Reading an antibody interface on an aminotransferase

The surface covered by this antibody Fv is a patch of helices and adjoining loops, mixing aromatic, aliphatic, polar and charged side chains. It belongs to an aminotransferase class I/classII large domain-containing protein from an Atribacteria bacterium, and the sequence shown may be one domain of that protein. All structures and effects on binding are computed, and none has been tested by experiment.

Target: MVARLNEIEGISCLMPPGAFYAFPDVKEILEREIDYNWNKIKNSFDLSNYILKVAEVAVVPGIAFKAEGYLRISYATSMENIKEGLDRIEKLLK

Starting design: VH: EVQLVESGGGLVQPGGSLRLSCAASGFTIDKRILHWVRQAPGKGLEWVARIQALVDLPRYADSVKGRFTISADTSKNTAYLQMNSLRAEDTAVYYCAKDSVSYYSYSIGVWGQGTLVTVSS VL: DIQMTQSPSSLSASVGDRVTITCRASQDISSDLGGDLAWYQQKPGKAPKLLIYWTDNLQSGVPSRFSGSGSGTDFTLTISSLQPEDFATYYCQQGGLTPMTFGQGTKVEIK

In silico complex, binder last:
């Protein structure tokens, strides 16, 4: 997961301290102000909803855990599901 | 001006097939969610399928799973609904529609005028 | 699947009346960001038109006499002062779970 996240332009991710979550830094993505249907994506809430709507991948916005500019992504699931979710996120953000 | 134009409807026998097209103009479909919604004569609205073309992610109503296939051709800016094994209860006006301006809602913002599919012996 | 039940199925009202239509979901459709509940207007022989998305957001170009509210399982569309052009059938739609589902519709007739 962490290696794949770091391969996505605009994302950096430290090795997580725990077994179930990654906390990618998405501040560069937010600075792009991605335009979707004439709406700008400006914060972690916007980004998490965009990822959920378009890629159908559930992530937690950083504002929900007092870390705006970050997301929380669970990888307490199969490697196949993790790979599919990251493939969708990469397509969405490139 | 955003427009969606459906085509390909008609009369077909039970068990037959039809392919509906939805030509989009005024926007590119690769960053949008496109829907098919149907309405049987005198009845309410029923969501049929959606696709997000950029990540190629189709979803279907249970009533059509395995029989209908939604697809998108971004080079032609067109979505399709391939309908196989048609039944009388599939008789409806089929609307193509584009998602709303919201990046967090699956609400449906712009609708075409529909194309009639009649499944009858 | 989430069943959406609208009330009433039909109503008659006069121009200027306040009209309220309710929509009940068979299970909670709200998230931390609110509920993905939309309202549509459909006139005979026409495609549906989006009025309200995400519970209470007014679609561009829709008159301000239309408003939405609700949470959890119970949602409401209100027309504050009914106009002659508001004669139509109204549908709610949830987008929170797949498959997306519509209510059965509410026909509004102008006396």
């Amino acid at each position: 997961m962490v290696a794949r996240l770091n391969e996505i332009e605009g994302i950096s991710c430290l090795m997580p301290p725990g077994a179930f979550y990654a906390f990618p830094d998405v501040k560069e993505i937010l600075e792009r102000e991605i335009d979707y249907n004439w709406n700008k994506i400006k914060n972690s809430f916007d980004l998490s909803n965009y990822i959920l709507k378009v890629a159908e991948v559930a992530v937690v916005p950083g504002i929900a855990f007092k870390a705006e500019g970050y997301l929380r992504i669970s990888y307490a699931t199969s490697m196949e599901n993790i790979k599919e979710g990251l493939d969708r996120i990469e397509k969405l953000l490139k | 001006e955003v427009q969606l134009v459906e085509s390909g409807g008609g009369l077909v026998q039970p068990g037959g097939s039809l392919r509906l097209s939805c030509a989009a103009s005024g926007f590119t479909i690769d960053k949008r969610i496109l829907h098919w919604v149907r309405q049987a004569p005198g009845k309410g609205l029923e969501w049929v399928a959606r696709i997000q073309a950029l990540v190629d992610l189709p979803r279907y109503a249970d009533s059509v799973k395995g029989r209908f296939t939604i697809s998108a051709d971004t080079s032609k800016n067109t979505a399709y609904l391939q309908m196989n094994s048609l039944r009388a209860e599939d008789t409806a006006v089929y609307y193509c529609a584009k998602d709303s301006v919201s990046y967090y809602s699956y609400s449906i913002g712009v609708w075409g005028q529909g194309t009639l599919v009649t499944v009858s012996s | 699947d989430i069943q959406m039940t609208q009330s009433p199925s039909s109503l008659s009202a006069s121009v200027g009346d306040r009209v309220t239509i309710t929509c009940r979901a068979s299970q909670d459709i709200s998230s931390d960001l609110g509920g993905d509940l939309a309202w549509y207007q459909q006139k005979p022989g026409k495609a549906p038109k989006l009025l309200i998305y995400w519970t209470d957001n007014l679609q561009s170009g829709v008159p301000s006499r239309f408003s939405g509210s609700g949470s959890g399982t119970d949602f409401t569309l209100t027309i504050s002062s009914l106009q002659p052009e508001d004669f139509a059938t109204y549908y709610c739609q949830q987008g929170g779970l797949t498959p997306m589902t519509f209510g059965q519709g509410t026909k509004v007739e102008i006396k």

Numbering runs sequentially along each chain. Binder residues are marked VH or VL, and unmarked residues belong to the target. Each variant is built on the reference, meaning the best design so far, and compared with it.

1. Which direction does predicted affinity move with VH V55L/Y103P? Result: Upward. The starting design has no reliable pose, but this variant settles on the target. VH Leu55 in CDR-H2 lies against Ala55, Arg88 and Lys91, while VH Pro103 in CDR-H3 rests on Tyr50. Leucine plausibly suits the nonpolar stems of the basic residues, and proline may stiffen the loop, though their effects cannot be separated. Both mutations enter the reference.

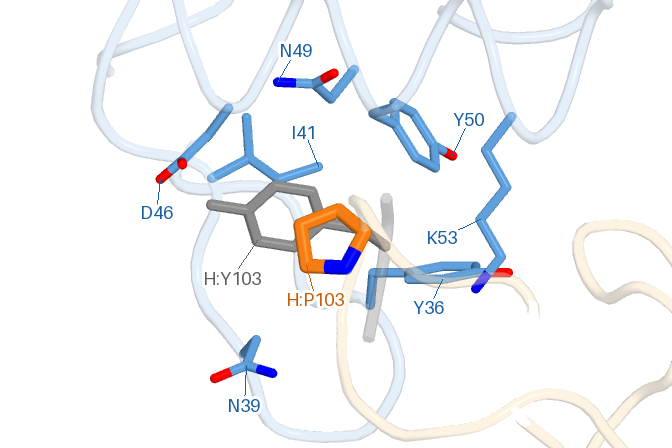
VH Y103P near target Tyr36, Asn49 and Tyr50, with the old side chain gray, the new one orange and target residues blue. Dashes in these pictures mark polar contacts in a single prediction; the text counts only contacts that most of the models share.

2. Would the VH R32K/S100I/V101P/S102N variant be expected to bind less well than the reference? Result: No, it is predicted to bind better. The backbone hydrogen bond at VH 100 moves from Asn37 to Lys53, while VH 101 and 102 keep their partners. VH Pro103 gains Asn49, and VH Tyr104 bonds to the Asp46 backbone. Meanwhile VH Lys32 only grazes Tyr36, and VH 32, 98 and 99 all lose bonds to Asn37. A reseated CDR-H3 may outweigh those losses. All four mutations are kept.

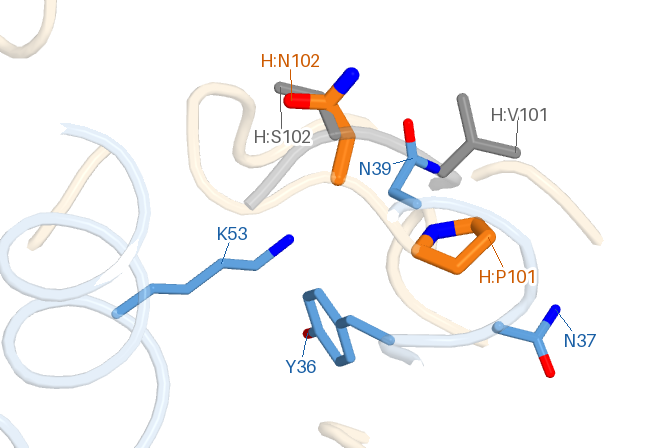
VH V101P/S102N beside target Tyr36, Asn37, Asn39 and Lys53.

3. Would VH R50D/D99E/Y104F/S105D be predicted to bind better or worse than the reference? Result: Far worse, with no reliable pose. In the reference, VH Arg50 forms a salt bridge with Glu56, VH Asp99 forms one with Lys53, and VH Tyr104 hydrogen-bonds to Asp46. Putting an acid opposite Glu56 and removing the tyrosine hydroxyl are both plausible costs, but neither is isolated.

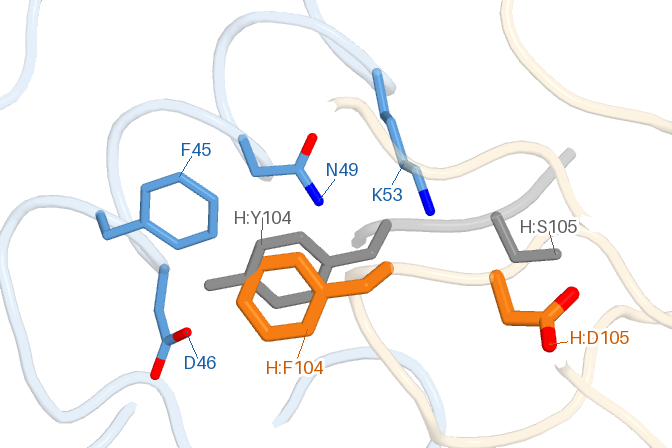
VH Y104F/S105D with target Phe45, Asp46, Asn49 and Lys53.

4. By your estimate, does VH R59Q/Y106F improve, impair or maintain modelled binding? Result: It likely impairs it. VH Arg59 forms a second salt bridge with Glu56, which the neutral glutamine hardly reaches. VH Phe106 still lies against Lys53, and VH Tyr104 loses its bond to the Asp46 backbone. The missing charge pair is a likely contributor.

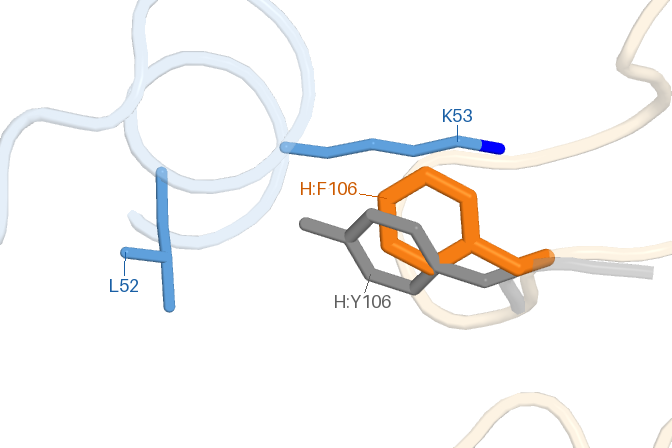
VH Y106F next to target Leu52 and Lys53.

5. Would VH R59N with VL L97V compromise the predicted hold on the target? Result: Yes, it likely would. VH Asn59 hydrogen-bonds to Glu56 in place of the salt bridge, and VL 97 has no lasting target contact in either form. VH Pro101 gains Trp38, but VH Tyr104 again loses its bond to the Asp46 backbone. Two neutral replacements now suggest that VH 59 benefits from positive charge.

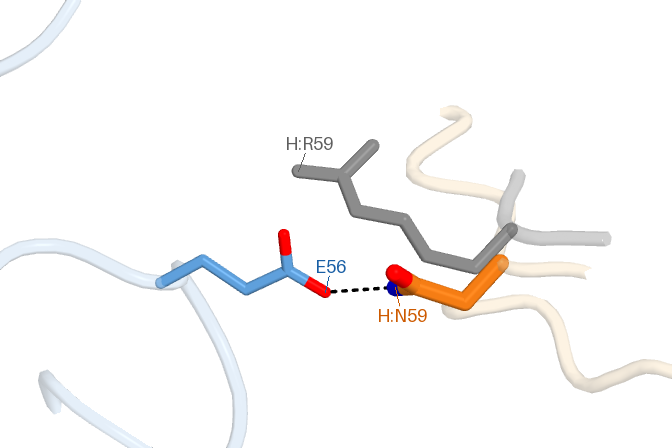
VH R59N facing target Glu56.

6. Which way does computed affinity move with VH Y104F/Y106F? Result: Downward. Both rings keep their packing, VH 104 on Phe45 and Asn49 and VH 106 on Lys53. Without a hydroxyl, however, VH 104 loses both hydrogen bonds to Asp46. VH Pro101 also loses its bond to Asn39, and VH Pro103 leaves Ile41. The hydroxyl at VH 104 may help anchor the whole loop.

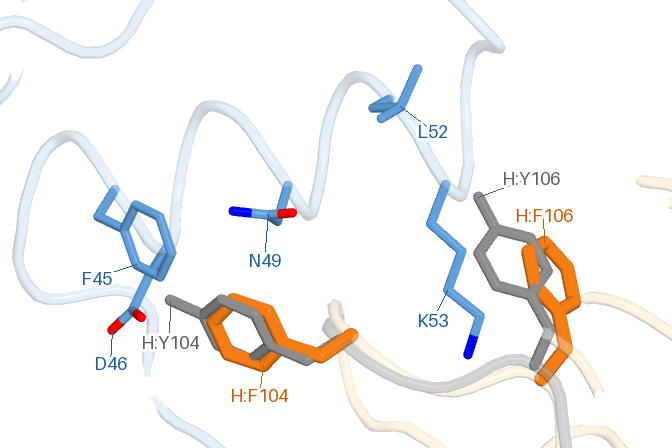
VH Y104F/Y106F with target Phe45, Asp46, Asn49 and Lys53.

7. Would VH L55F with VL L33M be expected to bind less well than the reference? Result: Yes, less well. VH Phe55 retains leucine's partners and adds Val54 and Leu92, while VL Met33 newly reaches Phe45. The added contacts do not explain the decline, and they show that touching more of the target need not improve a prediction.

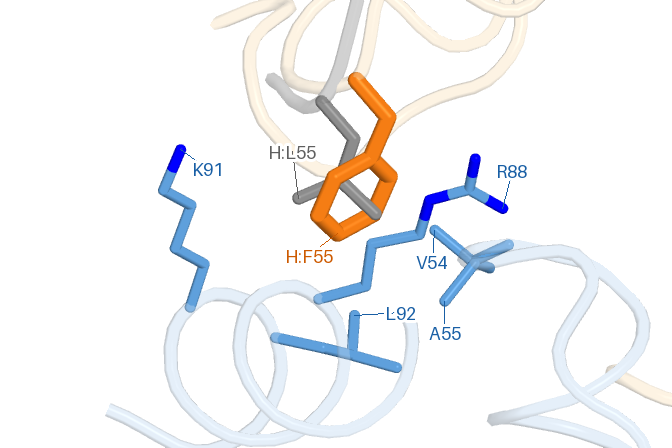
VH L55F among target Val54, Ala55, Arg88, Lys91 and Leu92.

8. Is VH K32G/Y104L/S105T/Y106R predicted to bind better or worse than the reference? Result: Worse. VH Gly32 only brushes the target, VH Thr105 keeps the backbone bond to Lys53, and VH Arg106 adds bonds to the Leu52 and Lys53 backbones. But VH Leu104 cannot hydrogen-bond to Asp46, VH Lys31 loses its bond to Leu92, and VH Arg59 comes near the like-charged Arg88. These costs may outweigh the gains.

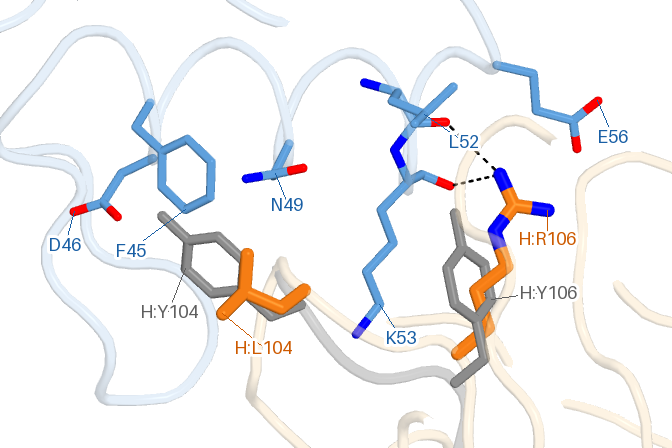
VH Y104L/Y106R with target Phe45, Asp46, Leu52 and Lys53.

9. Does VH L55Y/Y106F improve, impair or maintain predicted binding? Result: It likely impairs it severely, and the model finds no dependable pose. Both aromatic replacements for VH Leu55 have now fared poorly, hinting that the surface at Ala55, Arg88 and Lys91 prefers a smaller aliphatic group. Each came with another mutation, so this remains an inference.

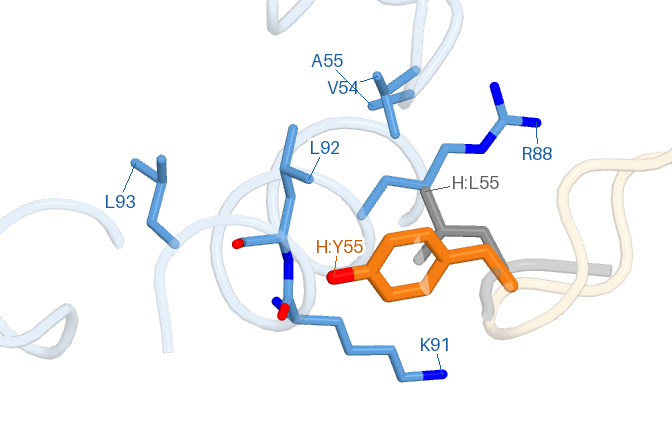
VH L55Y laid onto the earlier design's pose, near target Ala55, Arg88 and Lys91.

10. Would VH Y106D with VL L97I loosen the modelled hold on the target? Result: Yes, likely by a great deal, leaving the pose uncertain. VH Tyr106 lies against Lys53 in the reference. An acid might seem a natural partner for lysine, but aspartate gives up the broad ring that covers it. VL Leu97 has no stable contact here, yet its mutation could also contribute.

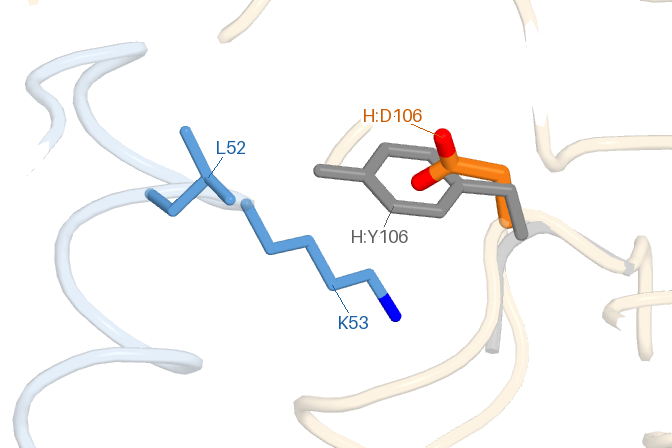
VH Y106D beside target Leu52 and Lys53.

11. Which direction does predicted affinity take with VH D99Y and VL L97E? Result: Downward. VH Tyr99 merely leans on Lys53, where aspartate forms a salt bridge, and VL Glu97 finds no steady partner. VH Ile33 and VH Ile100 also lose their contacts with Lys53, although VH Lys32 gains a bond to Asn37. The aspartate may help position this lysine for its other partners.

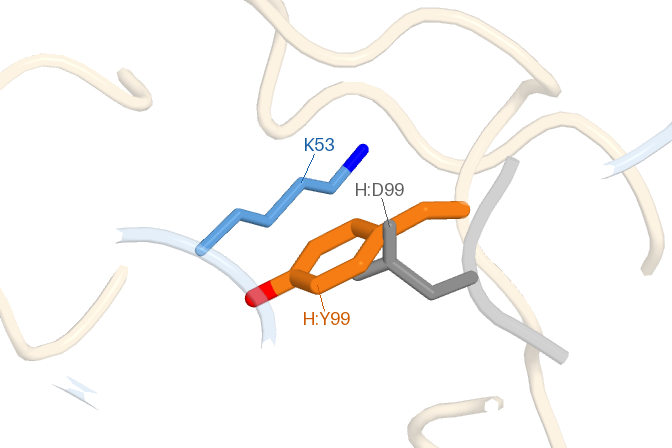
VH D99Y against target Lys53.

12. Would the VH P103E/S105D variant be expected to bind less well than the reference? Result: Yes, far less well, and it cannot be placed with confidence. In the reference, VH Pro103 nestles among Tyr36, Ile41, Asn49 and Tyr50, a largely nonpolar setting that probably disfavors glutamate. VH S105D also appears in the poorly rated variant 3, so it may share responsibility.

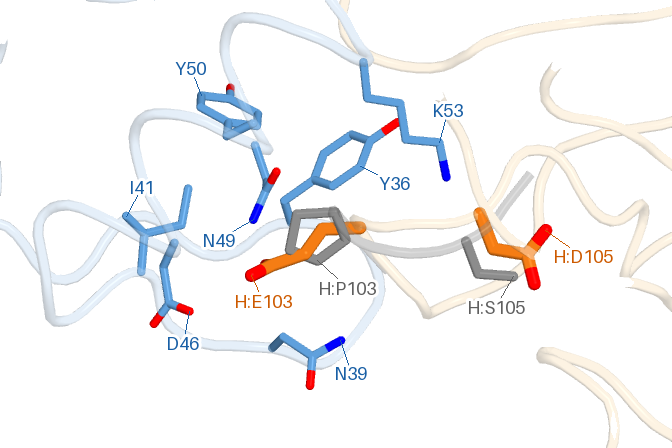
VH P103E/S105D with target Tyr36, Ile41, Asn49, Tyr50 and Lys53.

13. Does the model have VH I33V/P101Q binding better or worse than the reference? Result: Far worse, with no settled pose. In the reference, VH Ile33 touches Lys53, while VH Pro101 rests on Asn37 and bonds through its backbone to Asn39. Valine shortens the first side chain, and glutamine removes a constraint on CDR-H3. Either could matter.

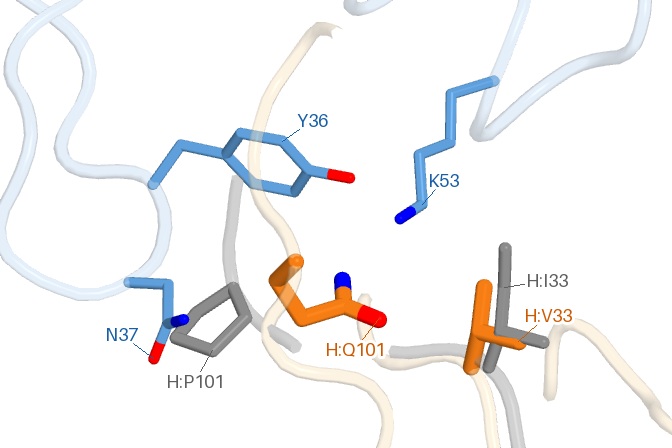
VH I33V/P101Q near target Tyr36, Asn37 and Lys53.

14. Would you estimate that VH K31W/I100H improves, impairs or maintains computed binding? Result: It likely impairs it, and the pose becomes unreliable. VH Lys31 in CDR-H1 lies along Leu92 and hydrogen-bonds to its backbone, which a bulky tryptophan may be unable to copy. VH Ile100 bonds to Lys53 through its backbone, so the role of histidine is unclear.

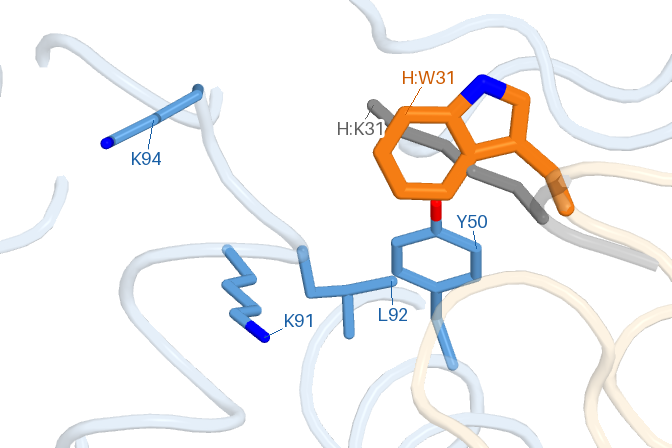
VH K31W near target Tyr50, Lys91, Leu92 and Lys94.

15. Would VH K31R/S105I compromise the predicted hold on the target? Result: Unlikely; the hold would probably tighten. VH Arg31 keeps the Leu92 contacts and adds hydrogen bonds to the backbones of Lys91 and Lys94. Its guanidinium group suits the carbonyls exposed at a helix end. VH Ile105 preserves the backbone bond to Lys53, while VH Pro103 loses Ile41. Arginine offers the more visible explanation, though it is not tested alone. This variant becomes the reference.

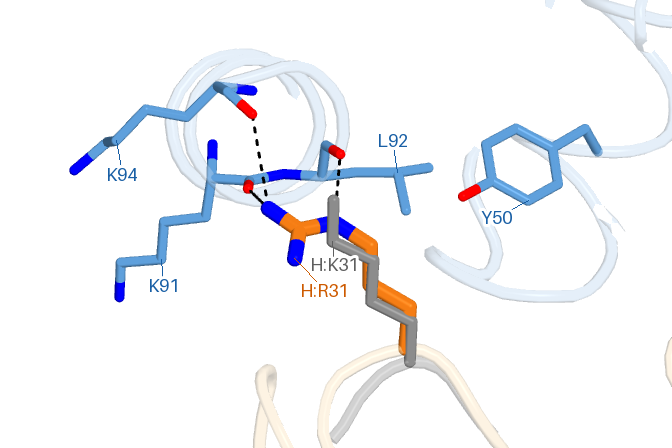
VH K31R with target Tyr50, Lys91, Leu92 and Lys94.

16. Where does modelled affinity go with VH I33L/P101I/Y104F/Y106M? Result: Sharply downward, with no trustworthy pose. The mutations alter two partners of Lys53, replace the proline resting on Tyr36 and Asn37, and remove the hydroxyl that bonds to Asp46. All four positions also feature in earlier declines, and none can be singled out.

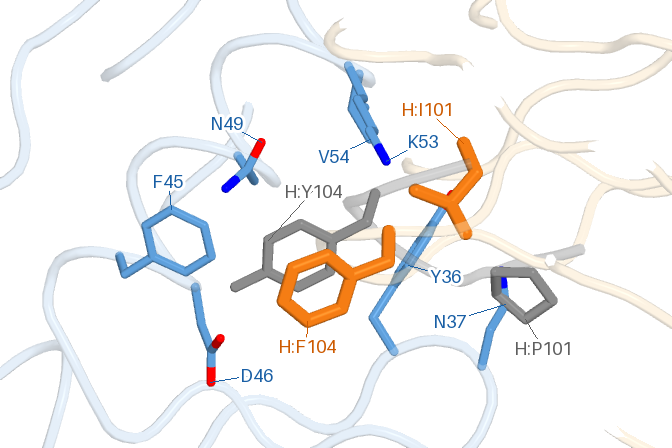
VH P101I/Y104F with target Tyr36, Asn37, Phe45 and Asp46.

17. Would the VL D32I/D36S variant be expected to bind less well than the reference? Result: No, it is predicted to bind better. Neither CDR-L1 position contacts the target steadily, before or after. Instead, VL Leu33 and VL Leu97 now meet Leu52, and VH Tyr104 adds packing on Asp46. Removing two acids may let the light chain settle closer, an indirect effect. Both mutations are carried forward.

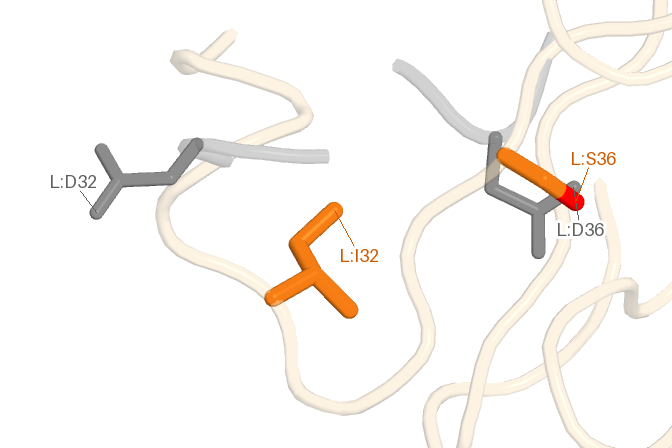
VL D32I/D36S, with the old binder laid onto the new pose and no target residue close enough to draw.

18. Would VH D99Y with VL L97I be predicted to bind better or worse than the reference? Result: Far worse, and no convincing pose remains. Tyrosine again removes the charge that pairs with Lys53. VL Leu97 now lies against Leu52, where isoleucine's different branching may fit poorly. The two effects cannot be separated.

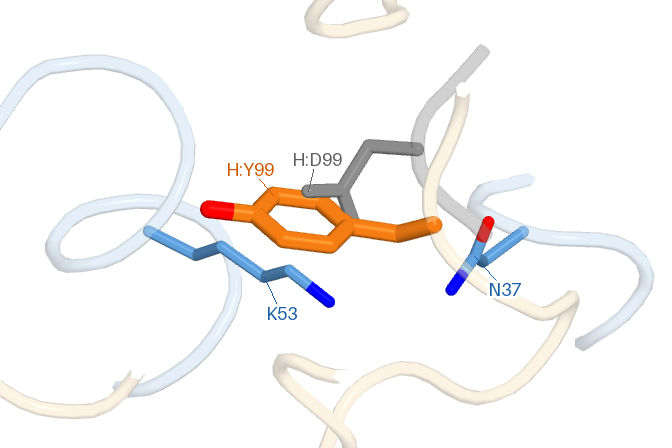
VH D99Y near target Asn37 and Lys53.

The best design overall is variant 17, carrying VH K31R/R32K/V55L/S100I/V101P/S102N/Y103P/S105I and VL D32I/D36S. Its predicted binding is far better than that of the start, although the modelled interface is only moderately confident.

Final design: VH: EVQLVESGGGLVQPGGSLRLSCAASGFTIDRKILHWVRQAPGKGLEWVARIQALLDLPRYADSVKGRFTISADTSKNTAYLQMNSLRAEDTAVYYCAKDIPNPYIYSIGVWGQGTLVTVSS VL: DIQMTQSPSSLSASVGDRVTITCRASQDISSILGGSLAWYQQKPGKAPKLLIYWTDNLQSGVPSRFSGSGSGTDFTLTISSLQPEDFATYYCQQGGLTPMTFGQGTKVEIK

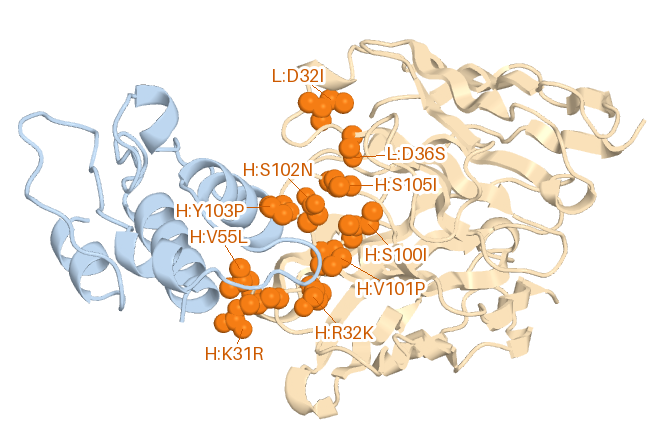
The whole final complex, with the target pale blue, the binder pale orange and side chains that differ from the start as orange spheres.

The predictions favor a binder that surrounds Lys53, with an aspartate at VH 99, packing from VH Ile33 and VH Tyr106, and backbone hydrogen bonds from VH 100, 102 and 105. They favor prolines at VH 101 and 103 against the surface around Tyr36, and a tyrosine at VH 104 whose hydroxyl reaches Asp46. Arginines suit VH 50 and 59, opposite Glu56, and VH 31, beside the Leu92 backbone. Leucines suit VH 55, near Ala55, and VL 33 and 97, near Leu52, with neutral residues at VL 32 and 36.

Variants fare worse in the predictions when they give up the salt bridges or the VH 104 hydroxyl, put aromatic rings at VH 31 or 55, or add acids at VH 103, 105 or 106. Because every variant combines mutations, these preferences remain inferences.